Q: A methionine sits amid the helices of this site on a DUF721 domain-containing protein. How does a nanobody meet it?

The target: MSRTNDKTLKEALEQMLKAYKLKNKYDETFAVSSWEEVVGKAVANRTKEIYISNKKLFVRIESSVVKNQLVIMRSQILQSLNEKAGAIVVEEIVFL

The starting nanobody: EVQLVESGGGLVQAGGSLRLSCVASGIPFEDFFLAWYRQPPGNERDWVATIFGFIYALADSVKGRFTVSRDNAKNTLYLQMNSLEPEDTATYYCWDLLDDIWGQGTLVTVSS

This is the structural model for those sequences.
Amino acid sequence: MSRTNDKTLKEALEQMLKAYKLKNKYDETFAVSSWEEVVGKAVANRTKEIYISNKKLFVRIESSVVKNQLVIMRSQILQSLNEKAGAIVVEEIVFL
Amino acid sequence: EVQLVESGGGLVQAGGSLRLSCVASGIPFEDFFLAWYRQPPGNERDWVATIFGFIYALADSVKGRFTVSRDNAKNTLYLQMNSLEPEDTATYYCWDLLDDIWGQGTLVTVSS
């Protein structure tokens, strides 16, 4: 009764936390996979490395011209990636 | 050979509107990295708008008055200019940042 409710609540909380963590990873993966659509083929072709960690988007851009423009537009890029993911998965861009 | 050709400039009264076009050729349109710049008489070129993929931005001085768009089927970048002011008078250039190619420009004159 009370012990049963406590165990069920603990199990429900653990499942919610697991689902939340899995959803966060899914959202991050989807955001990264949307990169070319968001920034276009020209930018995507010059992107050597891209991943999300701790709500930071890490990108390695082969061209300094492209990199400089991404710096200027970073807020709009972040907004578009989060919109594609349907969640706030990135809050900052780090250029490697 | 990469080419950019601007058009649509002219003389317009303050408060009026113009639409500029930049036709890009020589490579597939999706491979261009395009921006609008303008050069007021006797001054340096100033950034107006940039577009790549779904990302576009406008200079603060033109927000709410200008919009940028493109038509991939026509290989054309557009700049819609509304509520024009005399300080918008400039030669407007289309720039391909990746090939460092500028168009010849189109003159916009806004009279008060």

A: Numbering sequentially along each chain, that is target Met73, covered by the nanobody's CDR2 residues Thr50, Phe52, Ile55 and Ala57. Nearby, target Gln69 hydrogen-bonds to Thr50 and touches Phe33 of CDR1 and Leu97 of CDR3. All structures and binding effects here are computed, and would need experimental confirmation.

Q: How is binding affected by F52S with A57K?

A: Positively, by prediction. In CDR2, Phe52 lay against target Val39, Val43, Leu70, Met73 and Ile77; serine trades that for a hydrogen bond to Val39's backbone. The longer Lys57 reaches target Ile72 as well as Met73, and the binder's Phe33 and Trp47 gain contacts, perhaps offsetting the lost ring. This becomes the current lead.

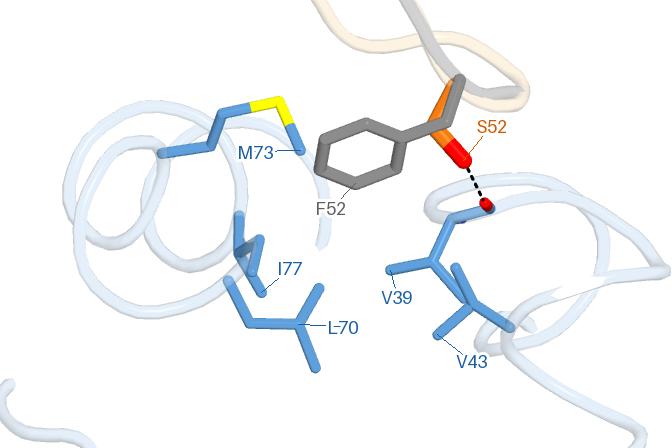
F52S, old side chain gray and new orange, beside target Val39, Met73 and Ile77 in blue. Only one of the repeated predictions is pictured each time, with dashes for its possible hydrogen bonds; the text counts only contacts that most of the models share.

Q: Is the G53T, K57R variant an upgrade or a downgrade?

A: A large predicted downgrade. In CDR2, Gly53 skimmed target Glu37 through Gly40, and Lys57 rested on target Ile72 and Met73. No reliable pose emerges, so contacts cannot explain the drop.

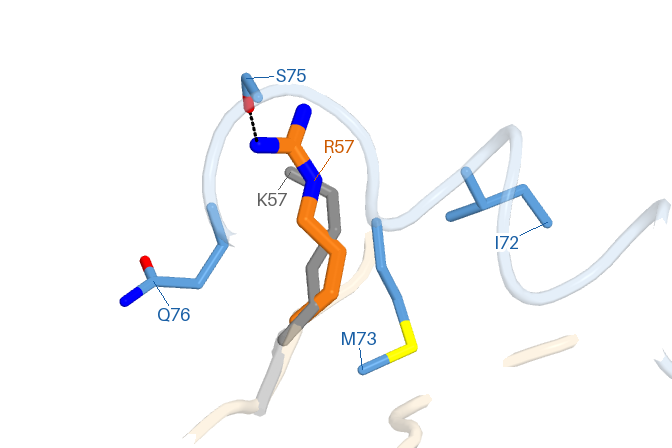
K57R near target Ile72, Met73 and Gln76.

Q: Should I prioritize G53T with I55W?

A: No, predicted binding falls sharply, again without a trustworthy pose. Ile55 fitted against target Val39, Met73, Gln76 and Ile77. Tryptophan may be too bulky there, though its effect is inseparable from the threonine's.

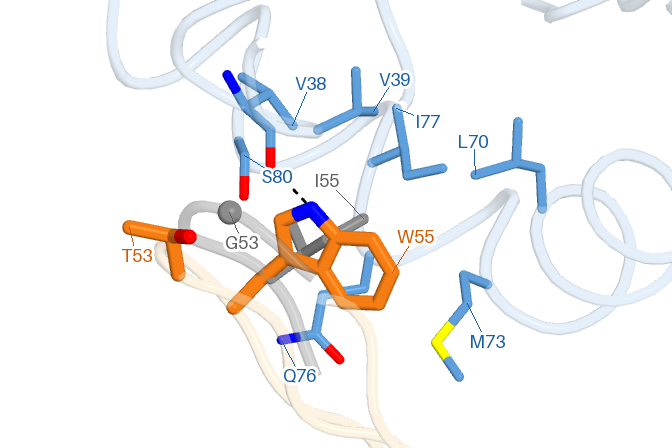
I55W and G53T near target Val39, Met73 and Ile77.

Q: Is the binder improved by F33I with G53L?

A: It appears not; modelled binding is far worse, and the docking uncertain. Phe33 spanned target Val43, Val66, Gln69 and Met73. Isoleucine may cover too little, or leucine may crowd the space glycine left.

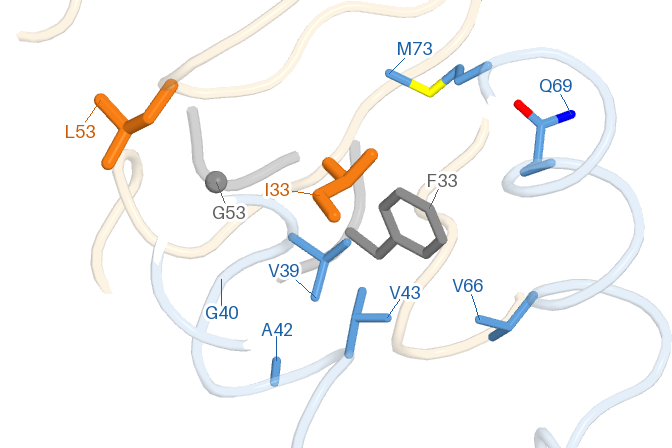
F33I and G53L near target Val39, Val43 and Gln69.

Q: Is the E30M, T50I variant predicted to bind more strongly?

A: No, much more weakly, with no dependable pose. CDR1's Glu30 formed a salt bridge with target Lys41, and Thr50 hydrogen-bonded to target Gln69. Neither greasy replacement can keep its polar link, a plausible cost.

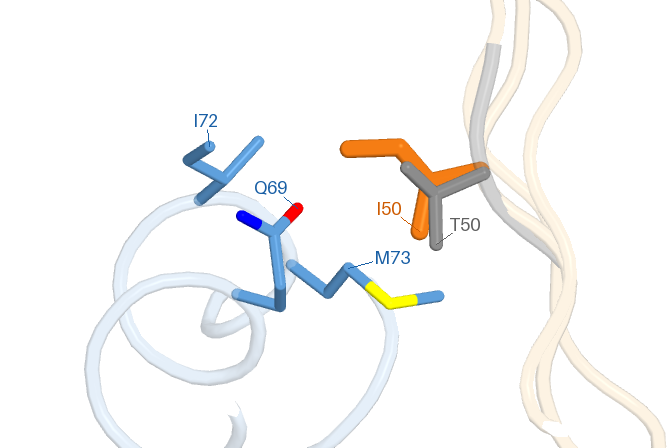
T50I near target Gln69, Ile72 and Met73.

Q: Do S52R and F54W make a better binder?

A: No, a far worse one by prediction, and its placement is unresolved. Ser52 bonded to target Val39, while CDR2's Phe54 paired its backbone with target Glu37 and Val38. Arginine may bring charge into an oily pocket, but tryptophan adds bulk too.

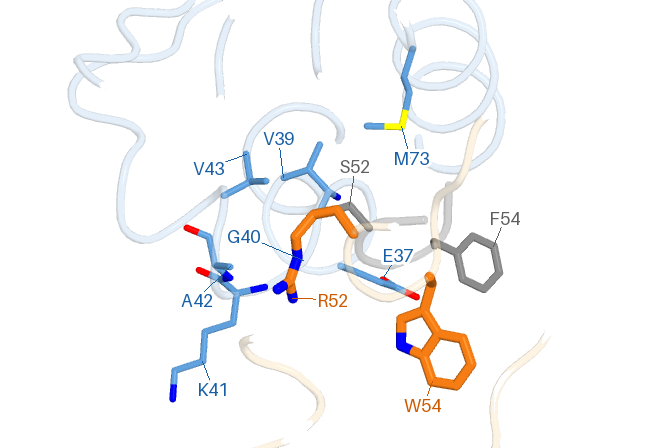
S52R and F54W, laid onto the earlier design's pose, near target Glu37, Val39 and Met73.

Q: How do F54H and D100E affect binding?

A: Positively, in the model. His54 keeps the backbone bonds to target Glu37 and Val38 but loses phenylalanine's contact with target Lys84. In CDR3, Glu100 just reaches target Val65, whereas aspartate had no stable contact. These small shifts hardly explain the gain, but both substitutions join the current lead.

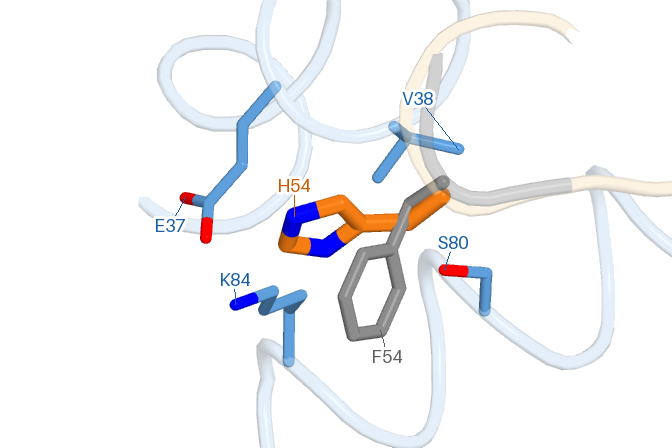
F54H near target Glu37, Val38 and Lys84.

Q: Is S52N with L98D an upgrade or a downgrade?

A: A steep computed downgrade. Asn52 bonds to the backbone of target Val38 instead of Val39. CDR3's Leu98 lay against target Ala42 and Arg46; aspartate keeps Ala42 and makes a backbone hydrogen bond with Arg46, but no salt bridge. The binder's Phe33 also slips off target Val66 and Gln69, so lost packing may be responsible.

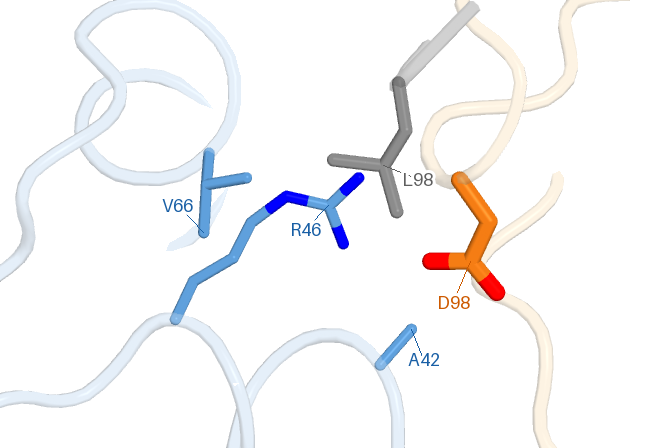
L98D near target Ala42, Arg46 and Val66.

Q: Should I prioritize F33Y with L97P?

A: No, expected binding drops heavily. Tyr33 keeps the ring's other contacts but loses target Met73. Leu97 pressed on target Val65 and Gln69, whereas proline only grazes Val65. Both thin the packing, and proline may also distort CDR3.

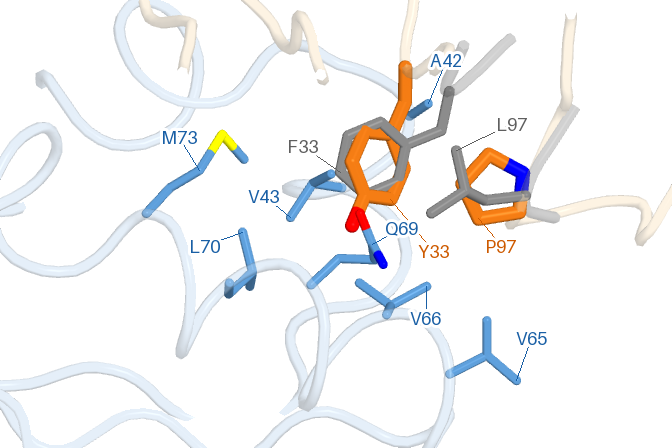
F33Y and L97P near target Val65, Gln69 and Met73.

Q: Is the binder improved by S52L with L97V?

A: It appears so, in the predictions. Leu52 exchanges serine's hydrogen bond for packing against target Val39 and Ile77, which plausibly suits that nonpolar pocket. Val97 keeps target Gln69 and shifts from Val65 to Val66. The binder's Trp95 gains target Gln69, although Phe33 loses some contacts. Both substitutions enter the current lead.

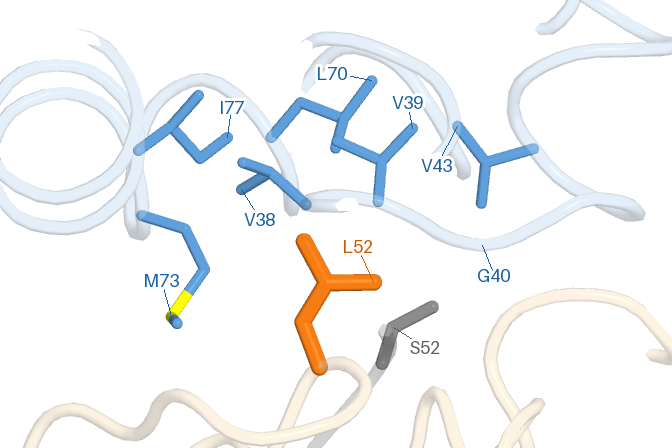
S52L near target Val39, Met73 and Ile77.

Q: Is the G53T, I55L variant predicted to bind more strongly?

A: Yes, it appears to. Gly53 had no lasting contact; threonine hydrogen-bonds to target Val38's backbone and leans on Val39. Leu55 keeps target Gln76 and Ile77, swapping Met73 for Ser80, while the binder's Leu52 picks up Met73. G53T fared badly before, so its value probably depends on its neighbours. This is now the current lead.

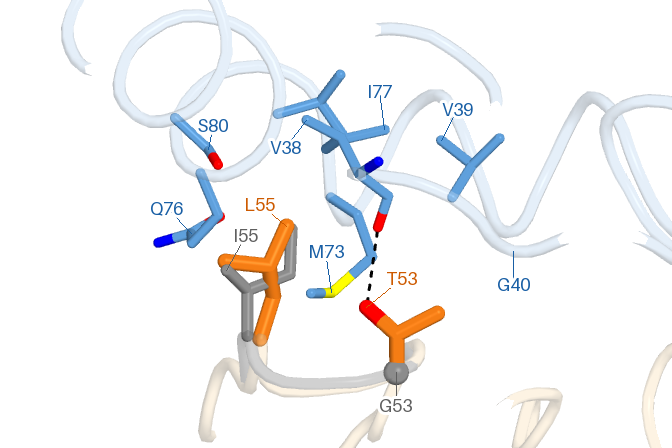
I55L and G53T near target Val38, Val39, Ile77 and Ser80.

Q: Do H54S and Y56T make a better binder?

A: No, it is modelled as about the same. His54 by now only brushes target Glu37, Val38 and Ser80, and serine has no settled contact. CDR2's position 56 skims target Met73 and Gln76 either way. Both seem peripheral, and neither substitution is kept.

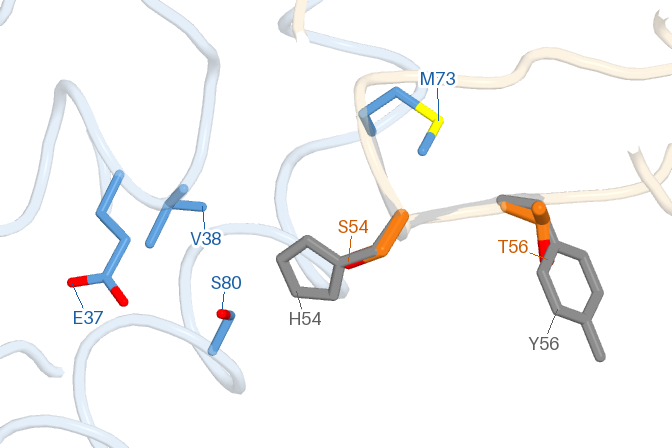
Y56T and H54S near target Glu37, Met73 and Ser80.

Q: How is binding affected by T50W with T53L?

A: Very negatively, by prediction. Trp50 spreads over target Gln69, Ile72 and Met73, but both Thr50 and framework Tyr37 lose their hydrogen bonds to Gln69. Leu53 touches target Val39 and Gly40 without bonding to Val38. Extra bulk apparently cannot make up for what it displaces.

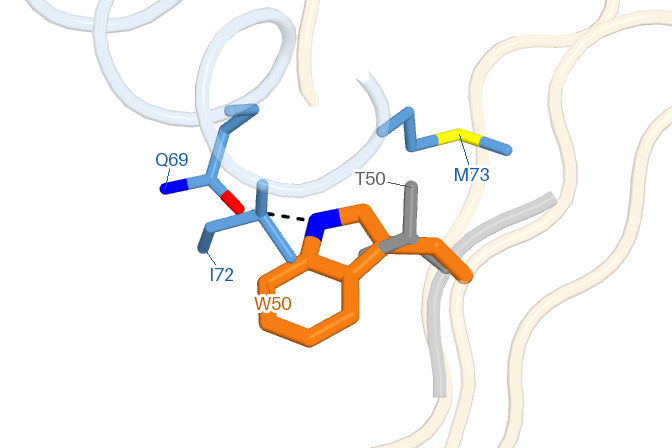
T50W near target Gln69, Ile72 and Met73.

Q: Is A35I with L55I an upgrade or a downgrade?

A: Neither; a predicted sideways move. In CDR1, Ile35 presses on target Gln69, which alanine hardly reached, while Ile55 returns from target Ser80 to Met73. The binder's Tyr37 and Thr50 lose their bonds to Gln69, and His54 gains one to Ser80. The changes may cancel, and the current lead stays.

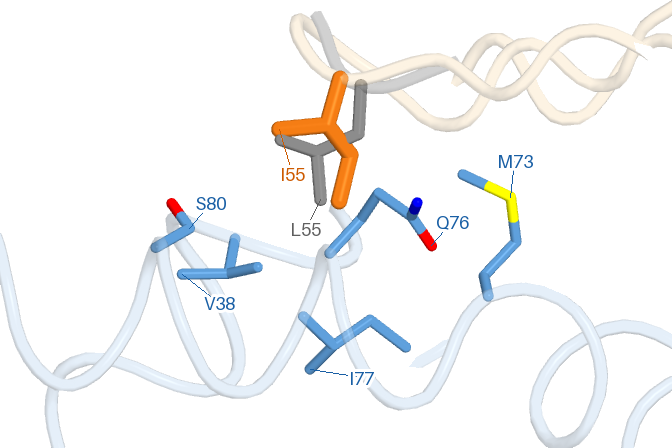
L55I near target Met73, Gln76, Ile77 and Ser80.

Q: Should I prioritize F33M with L52F?

A: No, computed binding falls. Met33 keeps target Gln69 but loses the ring's contacts with Val43 and Leu70. Phe52 adds target Leu70 to leucine's contacts, yet the binder's Asp31 lets go of target Lys41 and Ala42. A ring at 52 seemingly cannot replace one at 33.

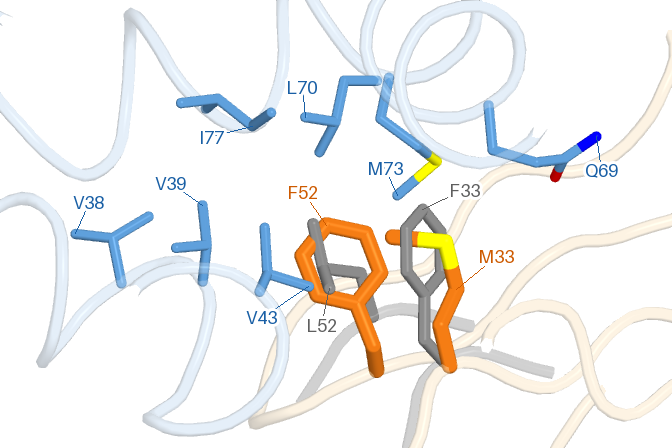
L52F and F33M near target Val39, Val43, Gln69 and Leu70.

Q: Is the binder improved by H54Y with K57S?

A: It appears not; predicted binding hardly changes. Tyr54 hydrogen-bonds to target Ser80, which histidine only brushed. Ser57 keeps target Met73 but surrenders lysine's packing on Ile72 and Gln76 and its bond to Ile72's backbone. Gain and loss may balance, leaving the current lead in place.

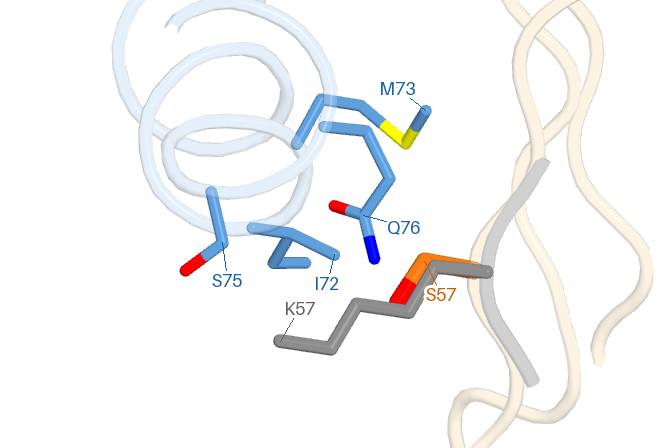
K57S near target Ile72, Met73 and Gln76.

Q: Which design comes out best overall?

A: The one carrying F52L, G53T, F54H, I55L, A57K, L97V and D100E, predicted to bind far better than the start, with a confidently modelled interface.

Its sequence: EVQLVESGGGLVQAGGSLRLSCVASGIPFEDFFLAWYRQPPGNERDWVATILTHLYKLADSVKGRFTVSRDNAKNTLYLQMNSLEPEDTATYYCWDVLDEIWGQGTLVTVSS

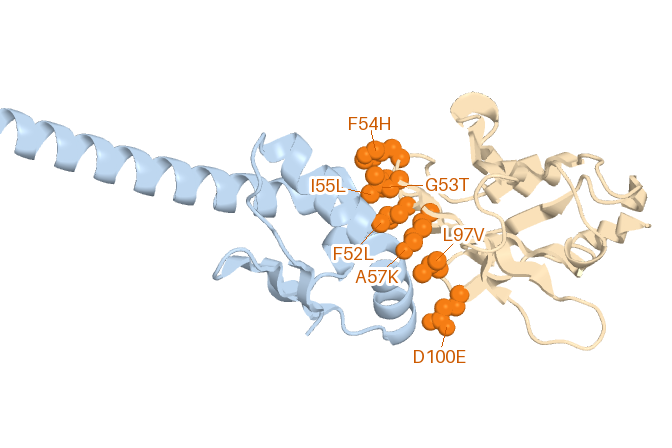
The whole final complex, target pale blue and binder pale orange, with substituted side chains as orange spheres.

Q: So what does this target want from a binder?

A: The predictions favor moderately sized hydrophobic side chains with well-placed hydrogen bonds, though paired substitutions leave individual credit uncertain. In CDR2, Leu52 and Leu55 cover the target's Val39, Met73 and Ile77 patch, Thr53 bonds to target Val38 in that setting, and Lys57 lies along target Ile72. Binder Phe33 covers target Val43 and Leu70, while Thr50 and Tyr37 bond to target Gln69. In CDR3, nonpolar Trp95, Val97 and Leu98 cover target Val65, Val66 and Ala42.

Binder positions 54 and 56 look more tolerant. The predictions disfavor variants that replace Phe33 or Thr50, put charge at 52 or 98, or introduce leucine at 53, tryptophan at 55 or proline at 97.